# Design review: a minibinder against a bacterial TerB family protein

The target was a bacterial TerB family tellurite resistance protein.

Target sequence: MGKHKNWSEKEFRAYLFLYAADSNFEYNAEEKSFIESKFDVKTLEAIKSETDNLNDFQRSKIITDYIKLKNIKQKKLDQMLDEIKEVYLADGRFDQYEQSIFKMLKKKMKAK

Starting minibinder sequence: SKKEEYLREKERLERFFVHFVGVFVGPKEENHKDAIKFFKENTKSEKEFKKFKKSLFKILKKLLKNV

Here is the predicted structure of the unmutated complex.
Amino acid sequence: MGKHKNWSEKEFRAYLFLYAADSNFEYNAEEKSFIESKFDVKTLEAIKSETDNLNDFQRSKIITDYIKLKNIKQKKLDQMLDEIKEVYLADGRFDQYEQSIFKMLKKKMKAK
Amino acid sequence: SKKEEYLREKERLERFFVHFVGVFVGPKEENHKDAIKFFKENTKSEKEFKKFKKSLFKILKKLLKNV
């Protein structure tokens, strides 16, 4: 069983930020600095360690599984999505790639 | 240079396409390898690259229409 079932909401938020940044494929200092301003490095490293060996499908599935397990309501999911969008805006751009990745994530973040 | 910019754009699109395949097709290692091969076979020229990019985002627009 994956340890993500026991994640706090803050740990899940950290995971979402890492997922969004990793999916961008243009990792930059602004995004890294923004994420590290929100979460301590030890938390980020722990989550990376727990999920490093997973493929893209498995990483995506964690999102839908956690939402269902914790019965997260759409209002809170929308708040998380707003926060994630800030990762993409950190360098002053929200380009075609980032917009598509964000929509793919939005599709996954629906209340069950 | 313009050539260097093209190569960086091509690399970014390749990584994006691989991610797309993982999300919508499936997360198997074979799909990863197949996606890279498919991308390279269909982007051998700048003309083919531009066509591939246009087609991919057109497909994505349809897949994400109601999101």

All structures and binding effects described here were predicted by a model, and none was measured experimentally.

## R12Y

Replacing Arg12 in the binder's first helix with tyrosine left predicted binding about the same. The arginine had formed salt bridges with target Glu26 and Asp95, hydrogen-bonded to Asn24 and rested against Tyr97. Tyrosine instead lay against target Asn24, Phe25 and Tyr97, while binder Glu9 gained a hydrogen bond to Tyr97. These contacts may have offset the lost charge pairs. The starting design remained the template.

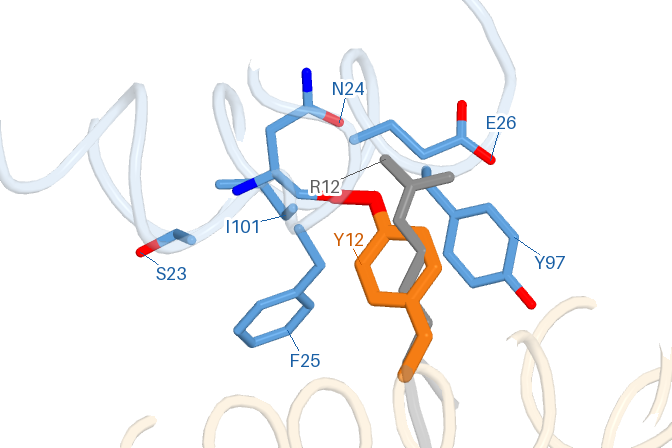
R12Y near target Asn24, Phe25, Glu26 and Tyr97, with the old binder laid onto the new pose (old side chain gray, new side chain orange, target residues blue). Each close-up shows one of several predicted models, with close polar atoms joined by dashes; the text goes by what most predictions agree on, which may be fewer bonds.

## V67I

The substitution V67I, at the binder's C-terminus, was predicted to impair binding. Valine had touched target Lys103, Lys106 and Lys107, whereas isoleucine reached only Lys107. Lysine stems offer a nonpolar surface, and the smaller valine may have fitted among them more easily.

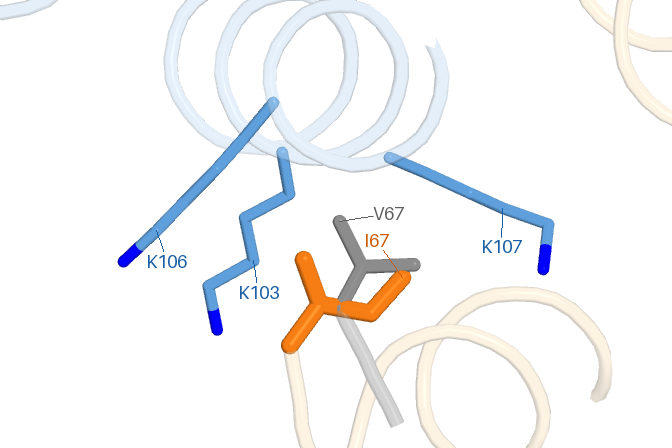
V67I beside target Lys103, Lys106 and Lys107.

## V67Y

Tyrosine at the same position was also expected to hurt. It contacted and hydrogen-bonded to target Lys107 but gave up Lys103 and Lys106. Binder His19 also lost contact with target Phe25, as did binder Leu64 with target Met104. Both larger replacements thus narrowed the terminal contact to Lys107, and Val67 was kept.

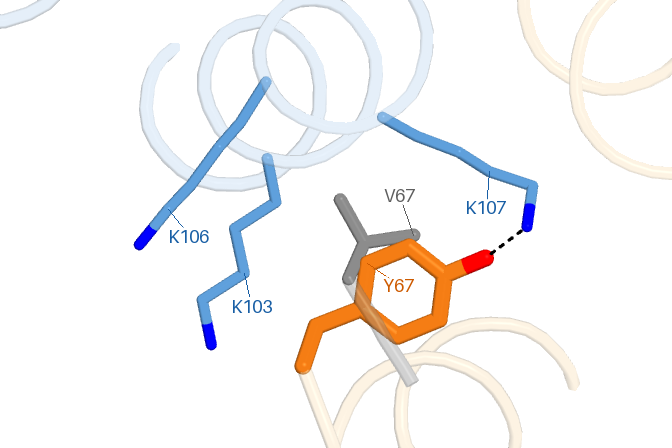
V67Y with target Lys103, Lys106 and Lys107.

## L64K

With L64K, in the binder's third helix, the modelled interface deteriorated sharply. Leucine had sat against target Ser100, Lys103 and Met104. The variant could not be placed reliably, so its contacts were unknown. A positive charge was plausibly a poor match for a site bordered by methionine and lysine.

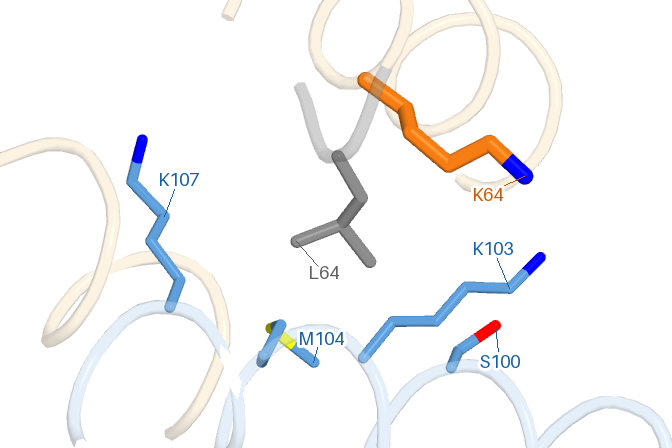
L64K near target Ser100, Lys103, Met104 and Lys107.

## H19M/F24L

This pair of first-helix substitutions made no appreciable difference to predicted binding. In the template, binder His19 touched target Phe25 and binder Phe24 touched target Met104. The variant adopted a different pose, with Met19 against target Tyr19, Ser60 and Ile63. Binder Leu24 met target Leu105 and formed a backbone hydrogen bond with Gln74. The rearrangement offered no net advantage, and neither substitution was retained.

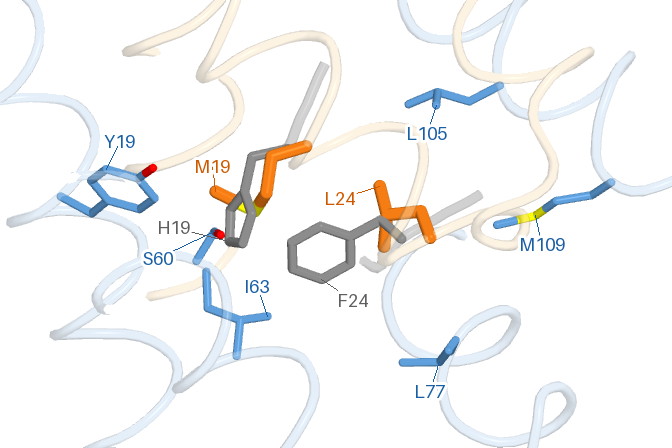
H19M/F24L near target Tyr19, Ser60, Ile63 and Leu105, with the old binder laid onto the new pose.

## R12N

The R12N variant was less likely to bind, by the model. No dependable pose emerged to compare with arginine's contacts at target Asn24, Glu26, Asp95 and Tyr97. Because uncharged tyrosine had been tolerated, charge loss alone seemed an insufficient explanation. Asparagine may have been too short to supply packing in place of the salt bridges.

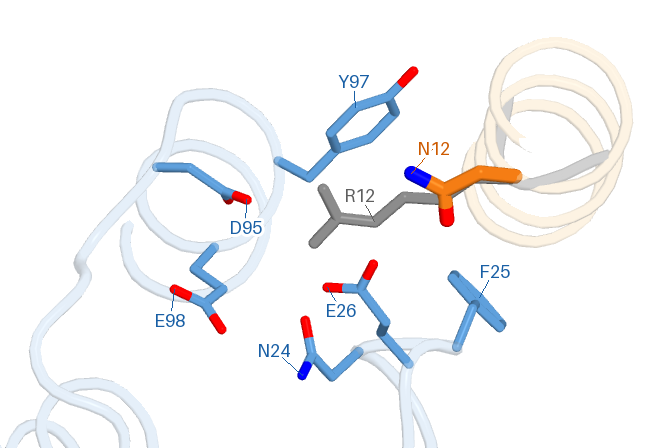
R12N laid onto the earlier design's pose, near target Asn24, Glu26, Asp95 and Tyr97.

## L13M/H19Q

Combining L13M and H19Q in the first helix was expected neither to help nor to hurt. Methionine preserved leucine's contact with target Tyr97. Binder Gln19 lacked histidine's contact with target Phe25 and only grazed Tyr19, Ser23, Ile101 and Met104, while binder Arg12 stopped packing against target Glu26. The result suggested that His19 had contributed little. The template was unchanged.

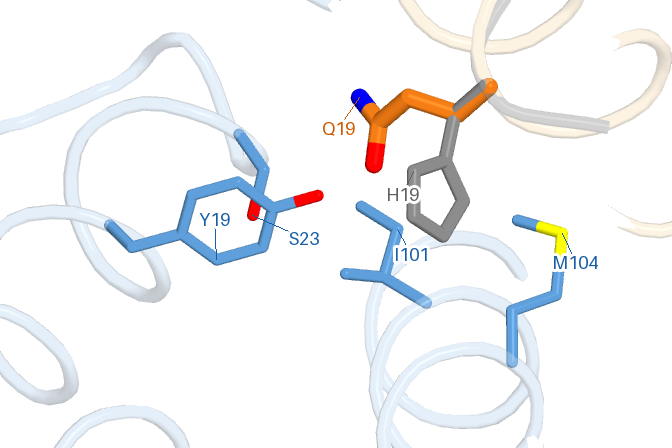
H19Q near target Tyr19, Ser23, Ile101 and Met104, with the old binder laid onto the new pose.

## G22N

G22N, late in the first helix, was predicted to improve binding greatly. Glycine, which has no side chain, had scarcely reached target Phe57. Asparagine rested against that ring and hydrogen-bonded to target Lys108, probably making use of a vacant part of the interface. The gain came even though binder Arg12 lost its packing and salt bridge with target Glu26. This variant became the template.

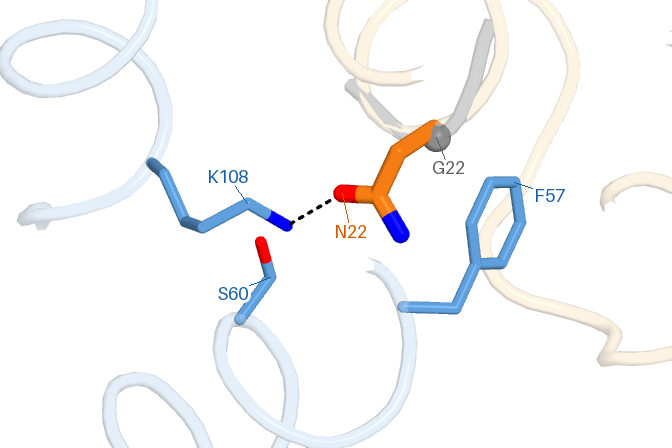
G22N near target Phe57, Ser60 and Lys108, with the old binder laid onto the new pose.

## F16L/H19F

The modelled interface improved with F16L/H19F. Binder Leu16 kept phenylalanine's contacts with target Tyr97, Ile101 and Met104, losing Ser100. Binder His19, which in this template hydrogen-bonded to target Tyr19 and touched Asp56, gave way to a phenyl ring against target Ile101, Met104, Leu105 and Lys108.

Elsewhere, binder Arg12 gained a hydrogen bond to the backbone of target Asn24, and binder Arg15 and Leu60 gained packing with target Asp22 and Met104, respectively. Fuller coverage of the target's hydrophobic helix face was a likely explanation, although neither substitution was tested alone. Both were carried forward.

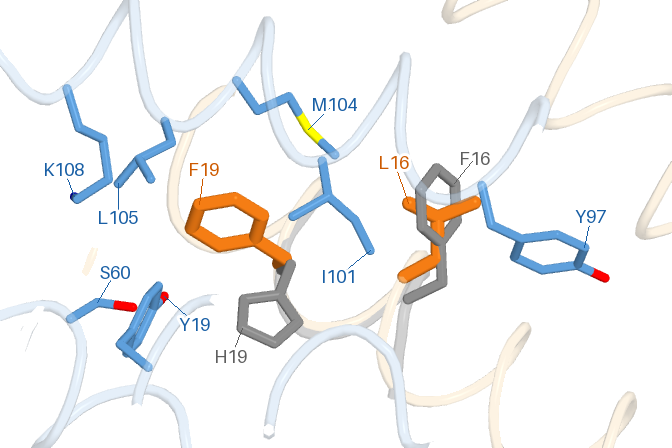
F16L/H19F among target Tyr19, Tyr97, Ile101, Met104, Leu105 and Lys108.

## F19W

Enlarging binder Phe19 to tryptophan left the design about as likely to bind, by the model. The indole retained target Ile101, Met104 and Leu105, and exchanged Lys108 for packing and a hydrogen bond with target Tyr19. Binder Arg15 also gained packing with target Asp56, and binder Asn22 a hydrogen bond to target Ser60. The site appeared to accept either ring, and the template kept phenylalanine.

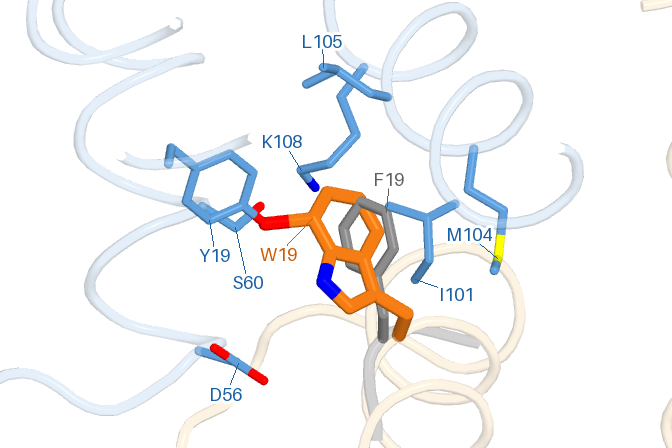
F19W among target Tyr19, Ile101, Met104, Leu105 and Lys108.

## E11D/F24M

Together, the first-helix substitutions E11D and F24M were expected to hurt substantially. Binder Asp11 touched target Phe25 as glutamate had, while binder Met24 kept target Lys107 but lost phenylalanine's contact with Met104. However, binder Phe20 picked up that methionine, and binder Asn22 gained a hydrogen bond to target Ser60. These modest shifts did not explain so large a decline, and neither substitution could be singled out.

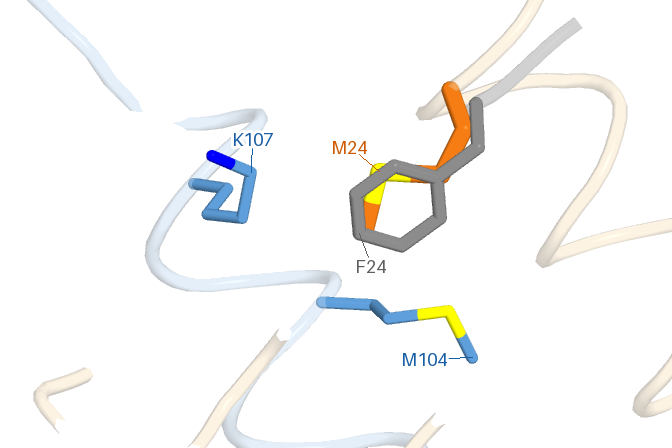
F24M beside target Met104 and Lys107.

## F20E/F57P

The F20E/F57P variant was far less likely to bind, by the model, and had no trustworthy pose. Binder Phe20 had only brushed target Met104, while binder Phe57, in the third helix, had lain against target Gln96 and Tyr97. Glutamate put a charge near a nonpolar surface, and proline both removed an aromatic ring and risked disrupting the helix. Either could have been responsible.

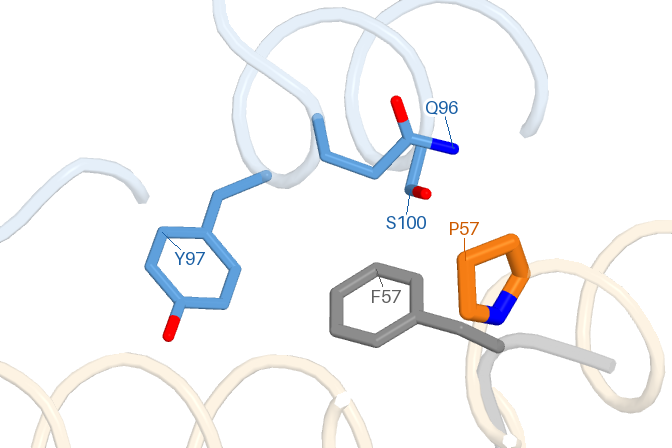
F57P near target Gln96, Tyr97 and Ser100.

## L16F/F19K

Restoring binder Phe16 while placing lysine at position 19 was predicted to impair binding severely. Phe16 covered leucine's partners and regained target Ser100. Lys19 hydrogen-bonded to target Tyr19 and touched Ser23, abandoning the ring's contacts with Ile101, Met104, Leu105 and Lys108. Binder Glu9 also lost its hold on target Tyr97, and binder Arg15 its packing with target Asp22. Since earlier templates had carried Phe16, lysine beside the hydrophobic patch seemed the likelier cause, though the two changed together.

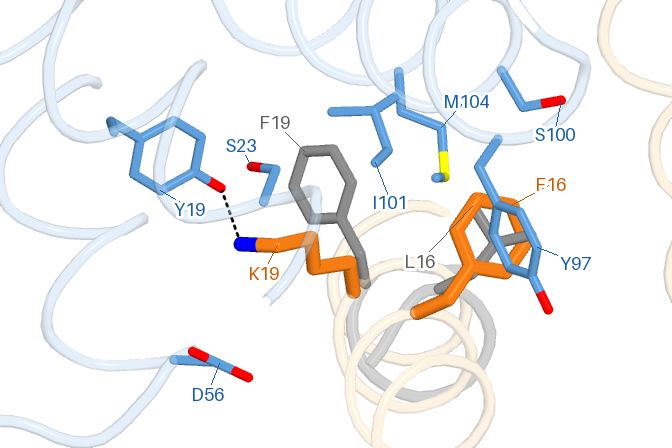
L16F/F19K near target Tyr19, Ser23, Tyr97, Ser100, Ile101 and Met104.

## R12W

Tryptophan at binder position 12 caused a large deterioration in the modelled interface. The template's arginine had bridged to target Glu26 and Asp95, hydrogen-bonded to the Asn24 backbone and lain against Phe25 and Tyr97. The variant's placement was too uncertain to assign contacts. Tyrosine had been tolerated in the starting design, so the indole may have been too bulky, or this template may have depended more on arginine.

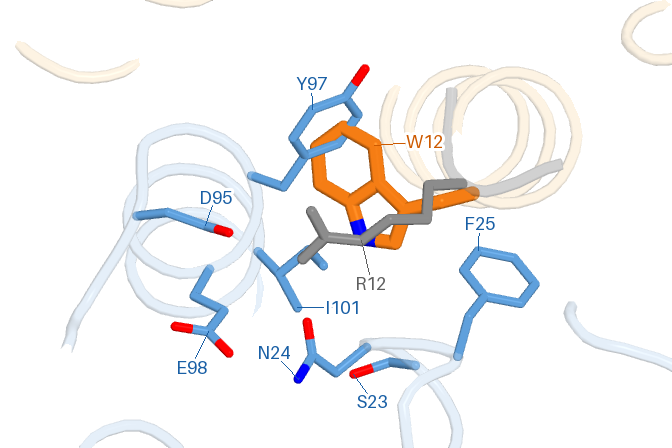
R12W laid onto the earlier design's pose, near target Asn24, Phe25, Asp95 and Tyr97.

## R15Y

R15Y, one helical turn further along, was expected to hurt badly. Binder Arg15 had formed salt bridges with target Asp22 and Asp56, hydrogen-bonded to the Asp22 backbone and touched Phe25, despite the nearby positive charge of target Arg59. The model found no convincing arrangement for the variant. Tyrosine's inability to pair with the acidic charges was a plausible cause, and Arg15 stayed.

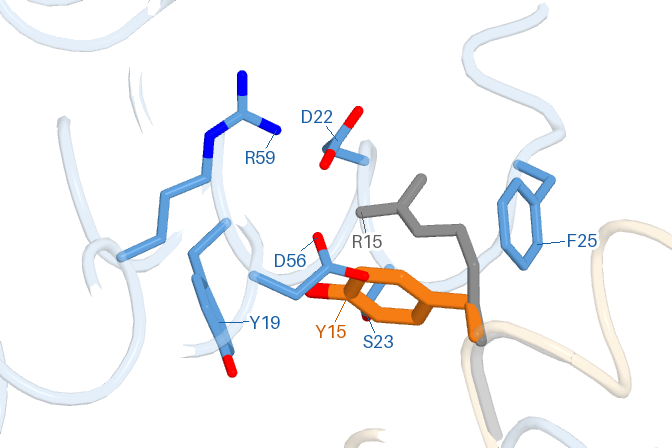
R15Y laid onto the earlier design's pose, near target Asp22, Phe25, Asp56 and Arg59.

## S45T

S45T, in a binder loop, made the design more likely to bind, by the model. Neither serine nor threonine had a persistent contact with the target, so the contacts did not explain the gain. An indirect effect on the loop's shape was possible but unproven. Thr45 joined the template.

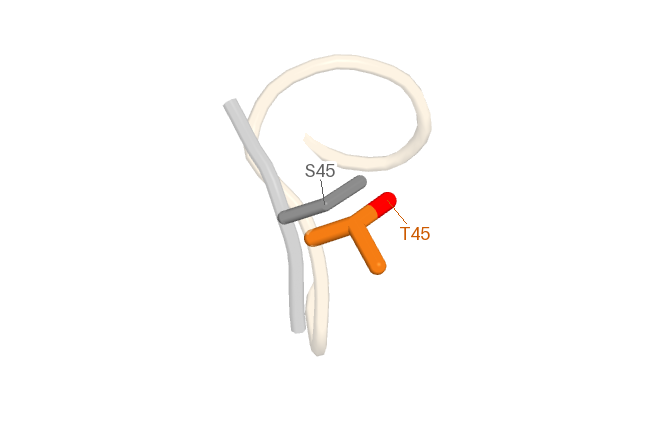
S45T, with no target residue close enough to be drawn.

## N22Y

Predicted binding held steady when binder Asn22 became tyrosine. The ring kept target Phe57 and added Ser60 and Lys61, trading the hydrogen bond with Lys108 for bonds to Thr64 and the Lys61 backbone. Binder Phe19 exchanged target Lys108 for Ser60, and binder Val21 reached target Phe57. Meanwhile, binder Leu64 and Val67 lost target Ser100 and Lys107, respectively. Contact with target Phe57, common to asparagine and tyrosine, may have mattered more than any particular hydrogen bond. The template kept Asn22.

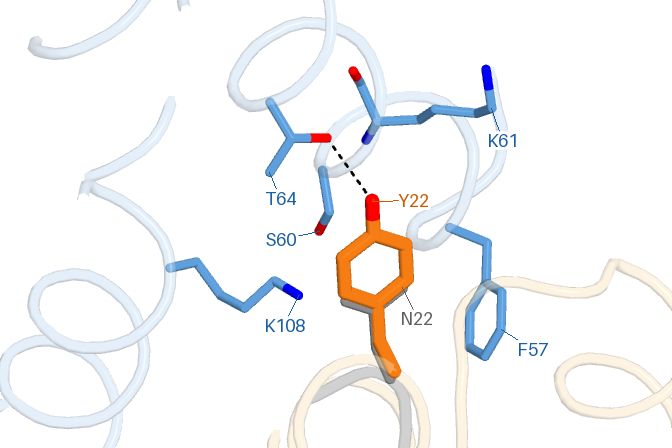
N22Y among target Phe57, Ser60, Lys61, Thr64 and Lys108.

## F16L/H19F/G22N/S45T

The best design overall carried F16L/H19F/G22N/S45T. By the model, it was far more likely to bind than the starting design, and its interface was predicted with confidence.

Final sequence: SKKEEYLREKERLERLFVFFVNVFVGPKEENHKDAIKFFKENTKTEKEFKKFKKSLFKILKKLLKNV

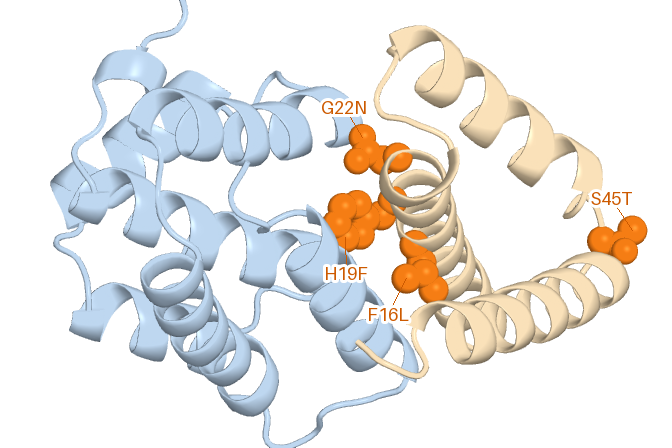
The whole final complex, with the target pale blue, the binder pale orange and the side chains that differ from the start as orange spheres.

## What the predictions favored

The predictions favored nonpolar coverage of the target helix bearing Tyr97, Ile101, Met104 and Leu105. Binder Leu13, Leu16, Phe19, Val23 and Phe24 supplied it from the first helix, supported by Phe57, Leu60 and Leu64 from the third. Alongside Leu16, position 19 accepted either phenylalanine or tryptophan. At the binder's terminus, compact Val67 suited the target's lysine cluster.

Next to this surface, the favored design paired binder Arg12 with target Asp95 and binder Arg15 with target Asp22 and Asp56, with both arginines resting on target Phe25. The largest predicted gain came from giving binder position 22 a side chain that reached target Phe57, and asparagine and tyrosine served about equally there. Threonine was preferred to serine at binder position 45, for no evident interface reason.

The predictions argued against asparagine or tryptophan at binder position 12, tyrosine at 15, lysine at 64, and isoleucine or tyrosine at 67. They also disfavored E11D/F24M, F20E/F57P and L16F/F19K, each as a pair. Every variant that introduced a charge at a position facing target Met104 fared far worse in the model, which suggested keeping binder positions 19, 20 and 64 nonpolar.